Scientist: The target is a universal stress protein from Enterococcaceae: MPNKGSYKNILVAVDGSTASNIAFKEAIYIAKRNNAKLYVAQVINNKLNYLPKESIDILVEDCKNLFQELKDQAKNLDFEDVHSVIEVGSPKEVIATSIPKRENIDLIVLGATGKHFISGALMGSLTYHVAIHAECSVQIVR

The starting nanobody, numbered sequentially along its chain: QVQLVESGGGLVQAGGSLRLSCAASGSIASKLLPGWYRQAPGKQRELVAAITRSGYLSYADSVKGRFTLSRDNAKNTVYLQMNSLKPEDTAVYYCNVISNGNYWGQGTQVTVSS

The predicted pose of the binder on its target:
């Protein structure tokens, strides 16, 4: 039987919480042993379209600052194939469907709990949704 | 539901200073973009300053270098220190936070006389 576990494109969702930071570090380890690309997604939840454009612009800059910190952490772990994805939209749809189709994601890594840094949604709700709706492998990190 | 109470407005001569305070009914650390907007008569409400959870600060170009936004998470309060005030800073200043909705204070008048 062919071996599984050779992932090429890995997605991790981060929100600045402890749980998402743990998931990010595990995703680095997985990407390293698979020689895979790691996509780091931050989703600005504007599902109800209540955020003004100025607020979205500020939140995007905040996301860029967080990504720079995460990139530096990955470099300290000898991994540099890290790519930022900042999206405005529904976290559930973006993480389960949109990014995976666009970037050919074959593994999604999520924390078990935590708050989305920008979206305001609990990671547990996102994690549950992704686990049952994603069309690729999902790993939930504790 | 978040309640916001502004204070510190008033009348001041050009070149003077004022400090605005906004006390929130819940944790300010958990809110998105605590900050200040202002509205002068006959003009649209405009962003003055906001701070993200991570501490990233954004200021309107017209107030950069003169206004300083800060927060005290222990007191659930956001401050706007306004220095070198100009007559064009005259407006009603509104505290704003984003949580499960977009919340505004009642406004505090700042009047800068020439």
């Amino acid at each position: 039987m062919p071996n599984k576990g050779s992932y090429k494109n890995i997605l991790v969702a981060v929100d600045g919480s402890t749980a998402s930071n743990i998931a990010f570090k595990e995703a680095i380890y997985i990407a390293k042993r698979n020689n895979a690309k790691l996509y780091v997604a931050q989703v600005i939840n504007n599902k109800l379209n209540y955020l003004p454009k100025e607020s979205i612009d500020i939140l995007v800059e905040d996301c860029k600052n967080l990504f720079q910190e995460l990139k530096d952490q990955a470099k300290n772990l000898d991994f540099e194939d890290v790519h930022s994805v900042i999206e405005v939209g529904s976290p559930k749809e973006v993480i389960a469907t949109s990014i995976p189709k666009r970037e050919n994601i074959d593994l999604i890594v999520l924390g078990a709990t935590g708050k989305h840094f920008i979206s305001g949604a609990l990671m547990g709700s996102l994690t549950y949704h992704v686990a049952i709706h994603a069309e690729c492998s999902v790993q939930i990190v504790r | 539901q978040v309640q916001l109470v502004e204070s510190g407005g008033g009348l001041v001569q050009a070149g003077g200073s004022l400090r605005l305070s906004c006390a929130a009914s819940g944790s300010i650390a958990s809110k998105l973009l605590p900050g200040w907007y202002r509205q002068a008569p006959g003009k649209q409400r405009e962003l003055v300053a906001a701070i993200t959870r991570s501490g990233y600060l954004s200021y309107a170009d017209s107030v950069k270098g003169r206004f300083t936004l800060s927060r005290d998470n222990a007191k659930n309060t956001v401050y706007l220190q306004m220095n070198s005030l100009k007559p064009e800073d005259t407006a009603v200043y509104y505290c704003n936070v984003i949580s499960n909705g977009n919340y505004w204070g009642q406004g505090t008048q700042v009047t800068v006389s020439s």

Colleague: Every structure and binding effect here is a model prediction, not an experimental finding.

Scientist: The first round is S99I, in the binder's CDR3, where the serine just grazes target Y50. Is it expected to enhance or reduce affinity?

Colleague: It is expected to reduce it greatly. The variant has no reliable pose, and so faint a starting contact doesn't explain why. The starting design remains the parent.

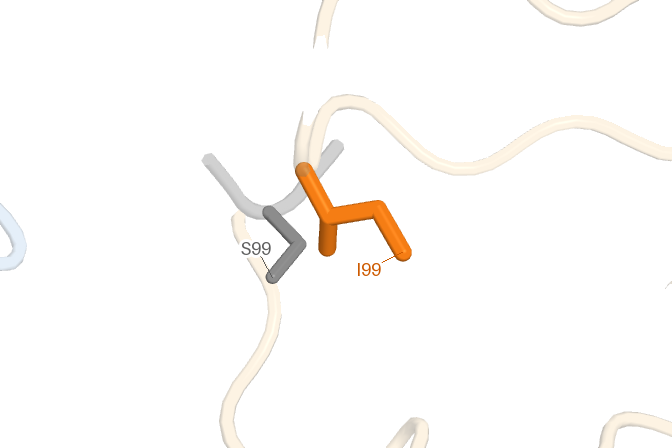
S99I overlaid on the earlier pose, with old side chains gray, new ones orange and target residues blue, though none is near enough to draw here. These views use one predicted model apiece and draw its polar contacts as dashes; the text goes by what most predictions agree on, which may be fewer bonds.

Scientist: Binder S58, in CDR2, rests against target I58. Would S58E be expected to raise or lower binding?

Colleague: It is predicted to lower it sharply, and the model cannot place the binder with confidence. A longer, charged side chain may sit poorly against a hydrocarbon that cannot compensate for the water it loses.

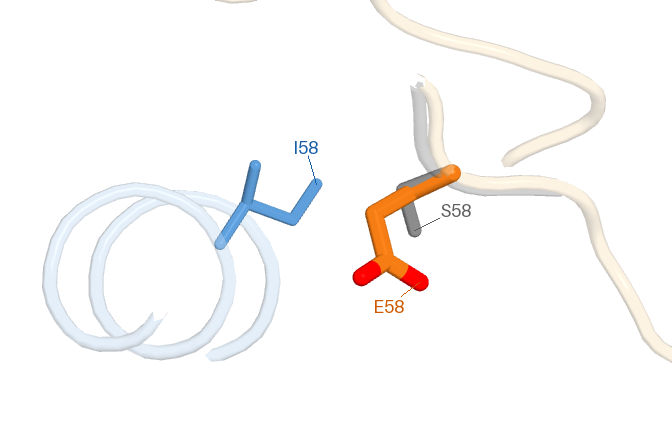
S58E overlaid on the earlier pose, with target I58.

Scientist: Now L32I, S58R and I98T together. Binder L32, in CDR1, brushes target I118, S58 meets target I58, and I98, in CDR3, packs against target Y50 and L51. How should this rank against the parent?

Colleague: Far below it in predicted binding, with no dependable pose. Threonine offers less hydrophobic surface, and arginine again puts a charge beside target I58, but the effects can't be separated.

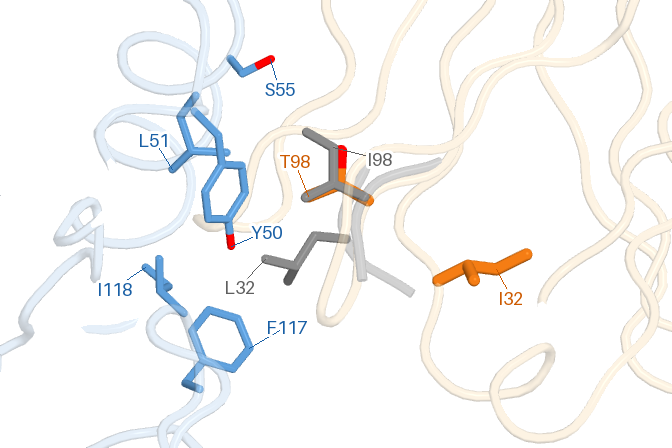
I98T and L32I overlaid on the earlier pose, with target Y50, L51, S55, F117 and I118.

Scientist: In CDR1, I28L, A29S and L33I. Binder I28 and A29 have no consistent partners, while L33 lies against target S55, I58 and L59. Is predicted binding enhanced?

Colleague: No, it is predicted to be greatly diminished, and the pose is uncertain. L33I is the natural suspect because it alters an established contact, though the others could reshape the loop.

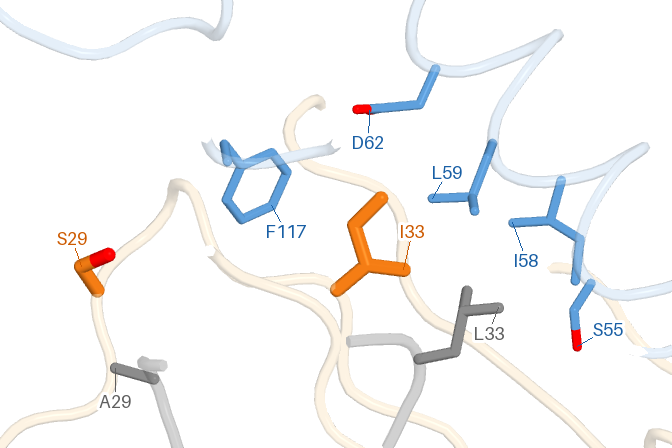
L33I and A29S, with target S55, I58, L59, D62 and F117.

Scientist: Take L33F, T52S and I98R. Binder L33 meets that same helical patch, T52 in CDR2 packs against and hydrogen-bonds to target D62, and I98 covers target Y50 and L51. Enhancing, reducing or neutral?

Colleague: Strongly affinity-reducing, by prediction, with no convincing placement. Phenylalanine adds bulk, serine loses a methyl group, and arginine brings charge to a hydrophobic patch. Any of these could contribute.

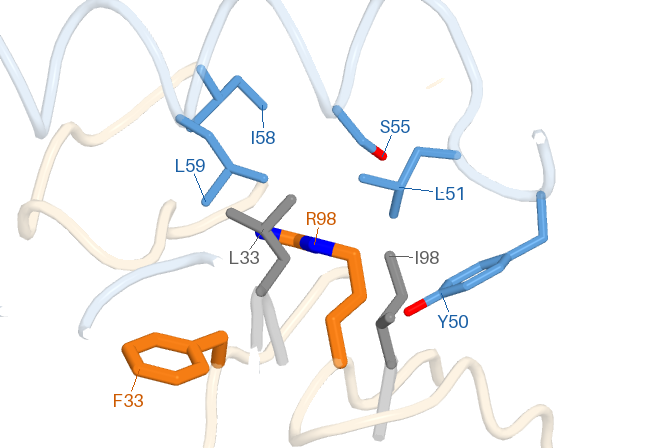
I98R and L33F overlaid on the earlier pose, with target Y50, L51, S55, I58 and L59.

Scientist: Binder S30, in CDR1, has no regular contact with the target. Is S30D expected to weaken the hold?

Colleague: Yes, the predicted hold is weaker. D30 forms a salt bridge with target K115, and binder R53 gains a hydrogen bond to the backbone of target D15, but the pose shifts. The new arrangement may cost more than those bonds repay. The parent is still the starting design.

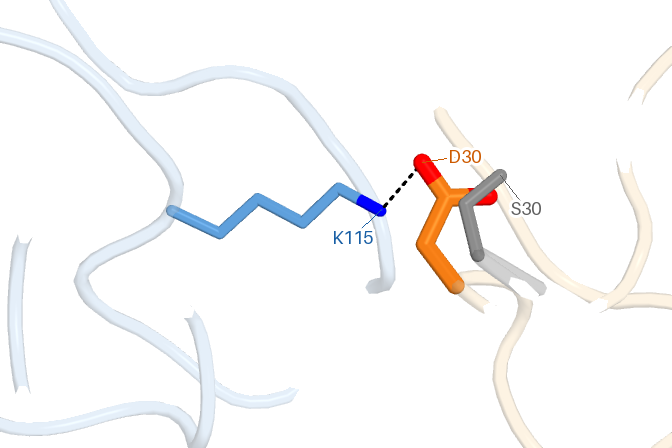
S30D with target K115, the old binder overlaid on the new pose.

Scientist: Next, S30D with R53Q and N100D. Binder S30 and N100, the latter in CDR3, lack steady partners, and R53 in CDR2 skims target H116 and F117. Is affinity predicted to be enhanced or reduced?

Colleague: It is expected to be enhanced, and this becomes the parent. Q53 hydrogen-bonds to target K115, D100 lightly touches target Y50, and D30 makes no lasting contact. Replacing a positive charge near a lysine with a neutral hydrogen-bond acceptor plausibly helps, but the gain belongs to the set.

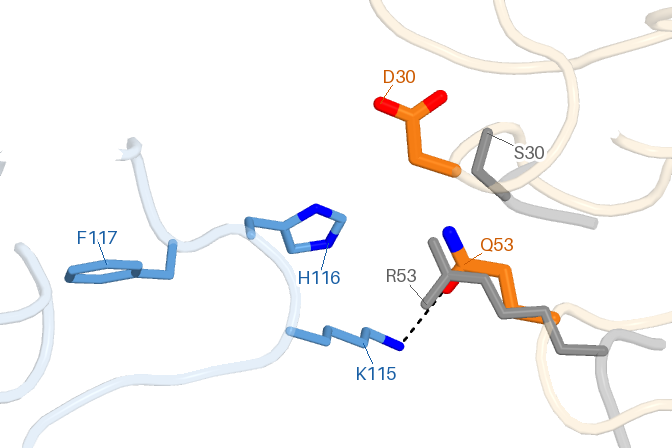
R53Q and S30D, with target K115, H116 and F117.

Scientist: Then Y56N, I98L and N102Y. Binder Y56, in CDR2, lies across target I58, E61 and D62. In CDR3, I98 meets target L51, and N102 grazes target Y50 and P52. Would predicted binding rise or fall?

Colleague: It is expected to fall a long way, and no trustworthy pose emerges. Losing the broad tyrosine ring against the helix could be costly, although both CDR3 edits change shape too.

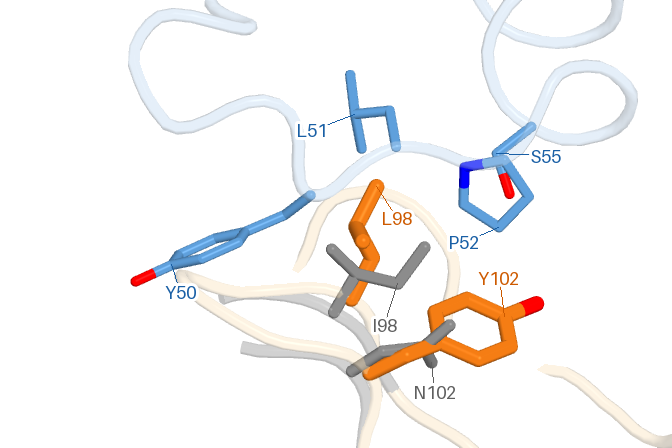
N102Y and I98L overlaid on the earlier pose, with target Y50, L51, P52 and S55.

Scientist: What about S99I on this parent, where the serine again only brushes target Y50? Where does it rank?

Colleague: Below the parent in predicted binding. I99 finds no steady partner, and binder L32 takes over from L33 against target L59. The edit seems to disturb nearby packing while adding none of its own.

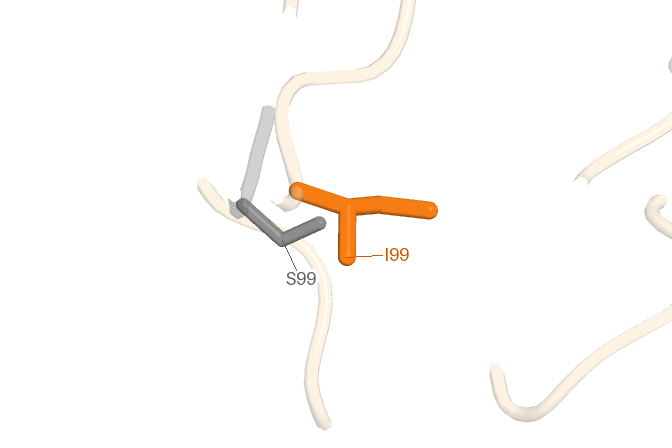
S99I, with no target residue near enough to draw.

Scientist: Binder T52 both touches target D62 and hydrogen-bonds to it. Is T52V expected to enhance binding?

Colleague: No, predicted binding is much diminished, and the pose becomes unreliable. Valine has nearly the shape of threonine but no hydroxyl, which suggests that the bond to the carboxylate matters.

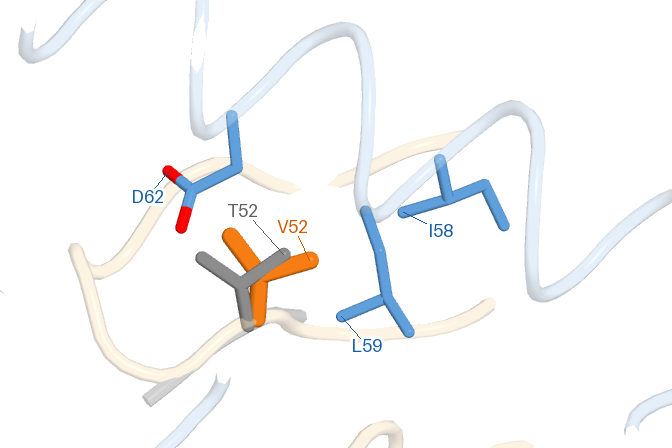
T52V, with target I58, L59 and D62.

Scientist: Binder N102 makes only glancing contact with target Y50 and P52. How would you classify N102M?

Colleague: As affinity-enhancing in the model, so it is carried forward. M102 settles against target P52. A flexible, nonpolar side chain probably suits the proline ring better than a short amide does.

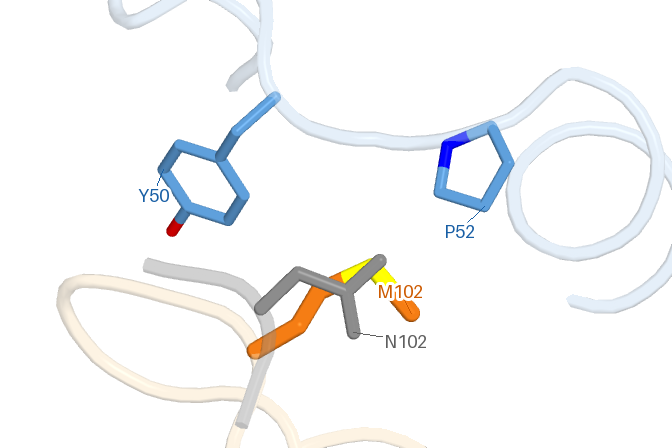
N102M, with target Y50 and P52.

Scientist: Now D30R, D100R and M102Q. In this parent, binder D30 skims target H116, D100 skims target Y50, and M102 rests on target P52. Is the modelled hold reduced?

Colleague: Yes, it is predicted to be far weaker, with no well-defined pose. The edits reverse two charges and make the proline's partner polar. R30 might be repelled by target K115, but no single cause is isolated.

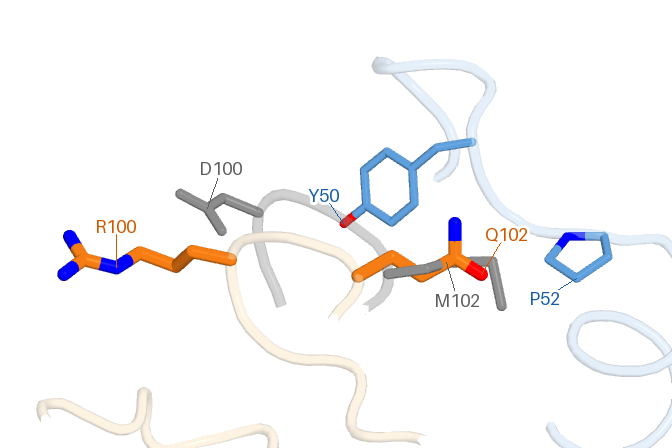
M102Q and D100R overlaid on the earlier pose, with target Y50 and P52.

Scientist: The backbone of binder S99 now hydrogen-bonds to target Y50. Is S99I expected to enhance or reduce affinity here?

Colleague: Neither. The prediction comes out about level, and the parent stays. I99 merely brushes target Y50, and the contacts don't explain why losing the bond costs so little. Isoleucine here helps in none of these backgrounds, and its penalty appears to depend on the rest of the binder.

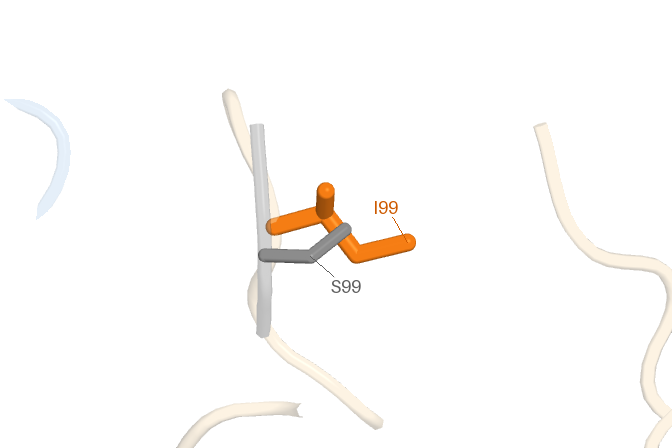
S99I, with no target residue within drawing range.

Scientist: Binder I98 packs against target Y50 and L51. Would I98N alone be expected to raise or lower binding?

Colleague: It is predicted to lower it greatly. N98 only grazes target N49 and L51, and the backbone bond from binder S99 to target Y50 disappears. The isoleucine probably both covers this hydrophobic patch and positions its neighbor.

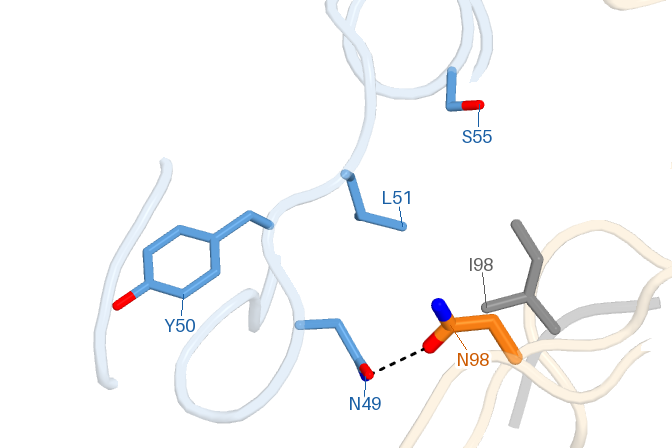
I98N, with target N49, Y50, L51 and S55.

Scientist: Binder A50, in CDR2, is just within reach of target I58. How should A50L rank?

Colleague: Far below the parent in predicted binding. L50 does pack against target I58, but binder L33 loses its own contact there. The larger side chain seems to crowd an arrangement that already fits.

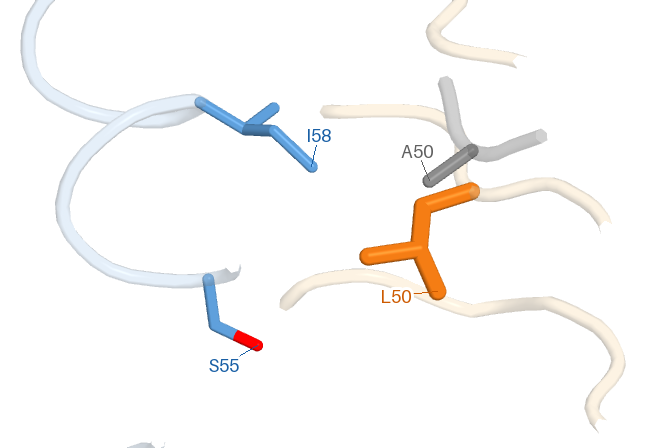
A50L, with target S55 and I58.

Scientist: Consider L33I, S54T and Y56S. Binder L33 meets target S55, I58 and L59, S54 in CDR2 hydrogen-bonds to target D62, and Y56 covers target I58, E61 and D62. Is computed binding enhanced?

Colleague: No, it is expected to be severely diminished, and the model settles on no firm pose. All three edits face the same helix. Serine cannot replace the ring's surface, but its share of the loss is unknown.

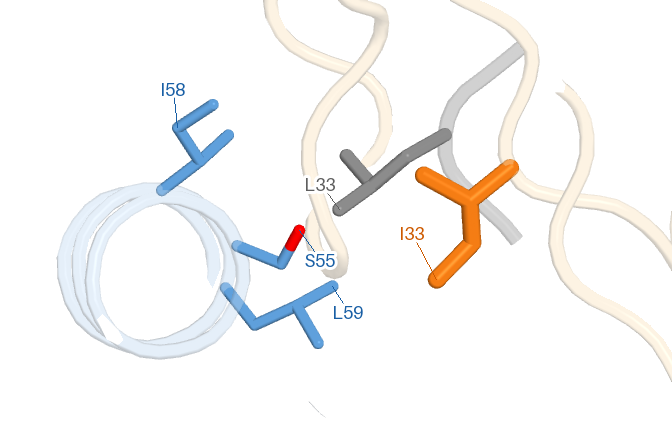
L33I overlaid on the earlier pose, with target S55, I58 and L59.

Scientist: And L33I alone, changing the leucine that lies against target S55, I58 and L59? Enhancing, reducing or neutral?

Colleague: Strongly reducing, the model predicts. I33 keeps target S55 and L59 but misses I58, and binder I98 and S99 both lose their contacts with target Y50. Isoleucine branches closer to the backbone than leucine, and that difference apparently unsettles CDR3 as well. It could be enough to account for the earlier losses involving L33I.

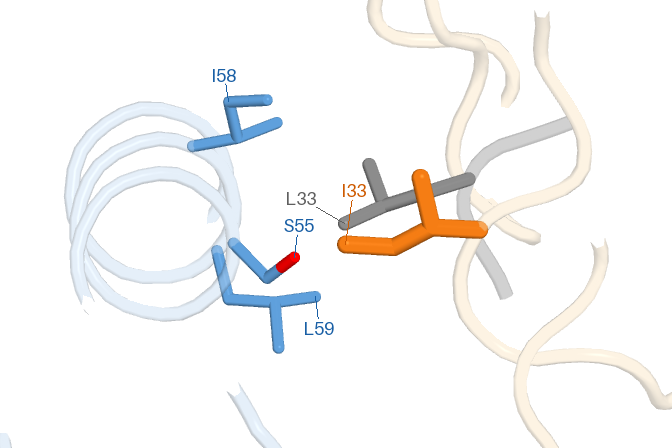
L33I, with target S55, I58 and L59.

Scientist: Binder S54 hydrogen-bonds to target D62. Is S54R expected to loosen the hold?

Colleague: No, the predicted hold becomes firmer, and the edit is kept. R54 forms salt bridges with target D62 and E69 and packs against target D62 and L66. Arginine's length likely lets it bring a positive charge to both carboxylates while its hydrocarbon stem lies on the leucine.

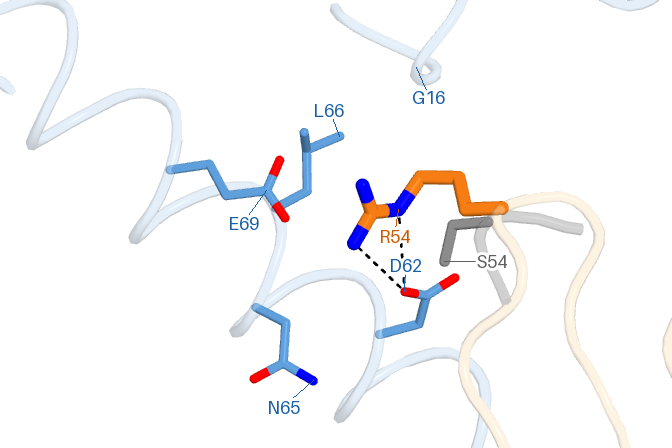
S54R, with target G16, D62, N65, L66 and E69.

Scientist: Which design is best overall?

Colleague: That one, carrying S30D, R53Q, S54R, N100D and N102M. Its predicted binding is far better than the starting design's, and its interface is modelled with confidence.

Its sequence is: QVQLVESGGGLVQAGGSLRLSCAASGSIADKLLPGWYRQAPGKQRELVAAITQRGYLSYADSVKGRFTLSRDNAKNTVYLQMNSLKPEDTAVYYCNVISDGMYWGQGTQVTVSS

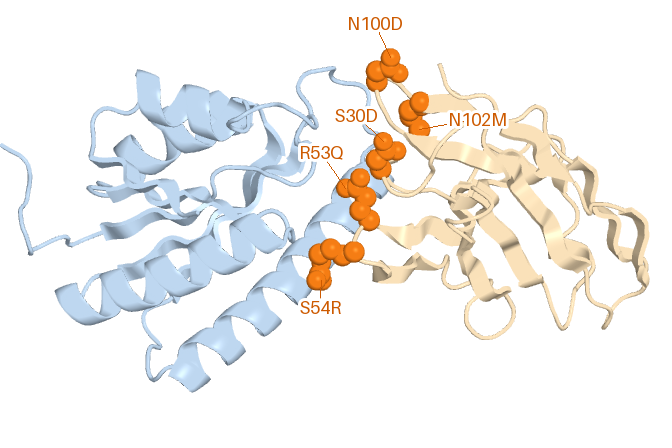
The final complex, with the target pale blue, the binder pale orange and side chains that differ from the start as orange spheres.

Scientist: So what does this target want from a binder?

Colleague: The predictions favor closely fitted packing along the target helix from E54 to E69. On the binder, that means leucine at 33 against target S55, I58 and L59, with small residues at 50 and 58 beside target I58. Binder Y56 lies along the helix, though it is only ever replaced alongside other edits, and framework L47 meets target E54.

The helix's acidic residues favor hydrogen-bond donors and positive charge: the hydroxyl of binder T52 for target D62, and binder R54 for target D62 and E69. The target loop from Y50 to P52 favors nonpolar partners, binder I98 and M102, with the backbone of S99 bonding to target Y50. Binder Q53 suits target K115, although its benefit is not separated from that of D30 and D100.

The predictions argue against isoleucine at binder 33, extra bulk at 50, a long charged residue at 58, losing the hydroxyl at 52 and a polar residue at 98. They also show that a new salt bridge or packing contact can accompany a loss when it displaces the existing fit.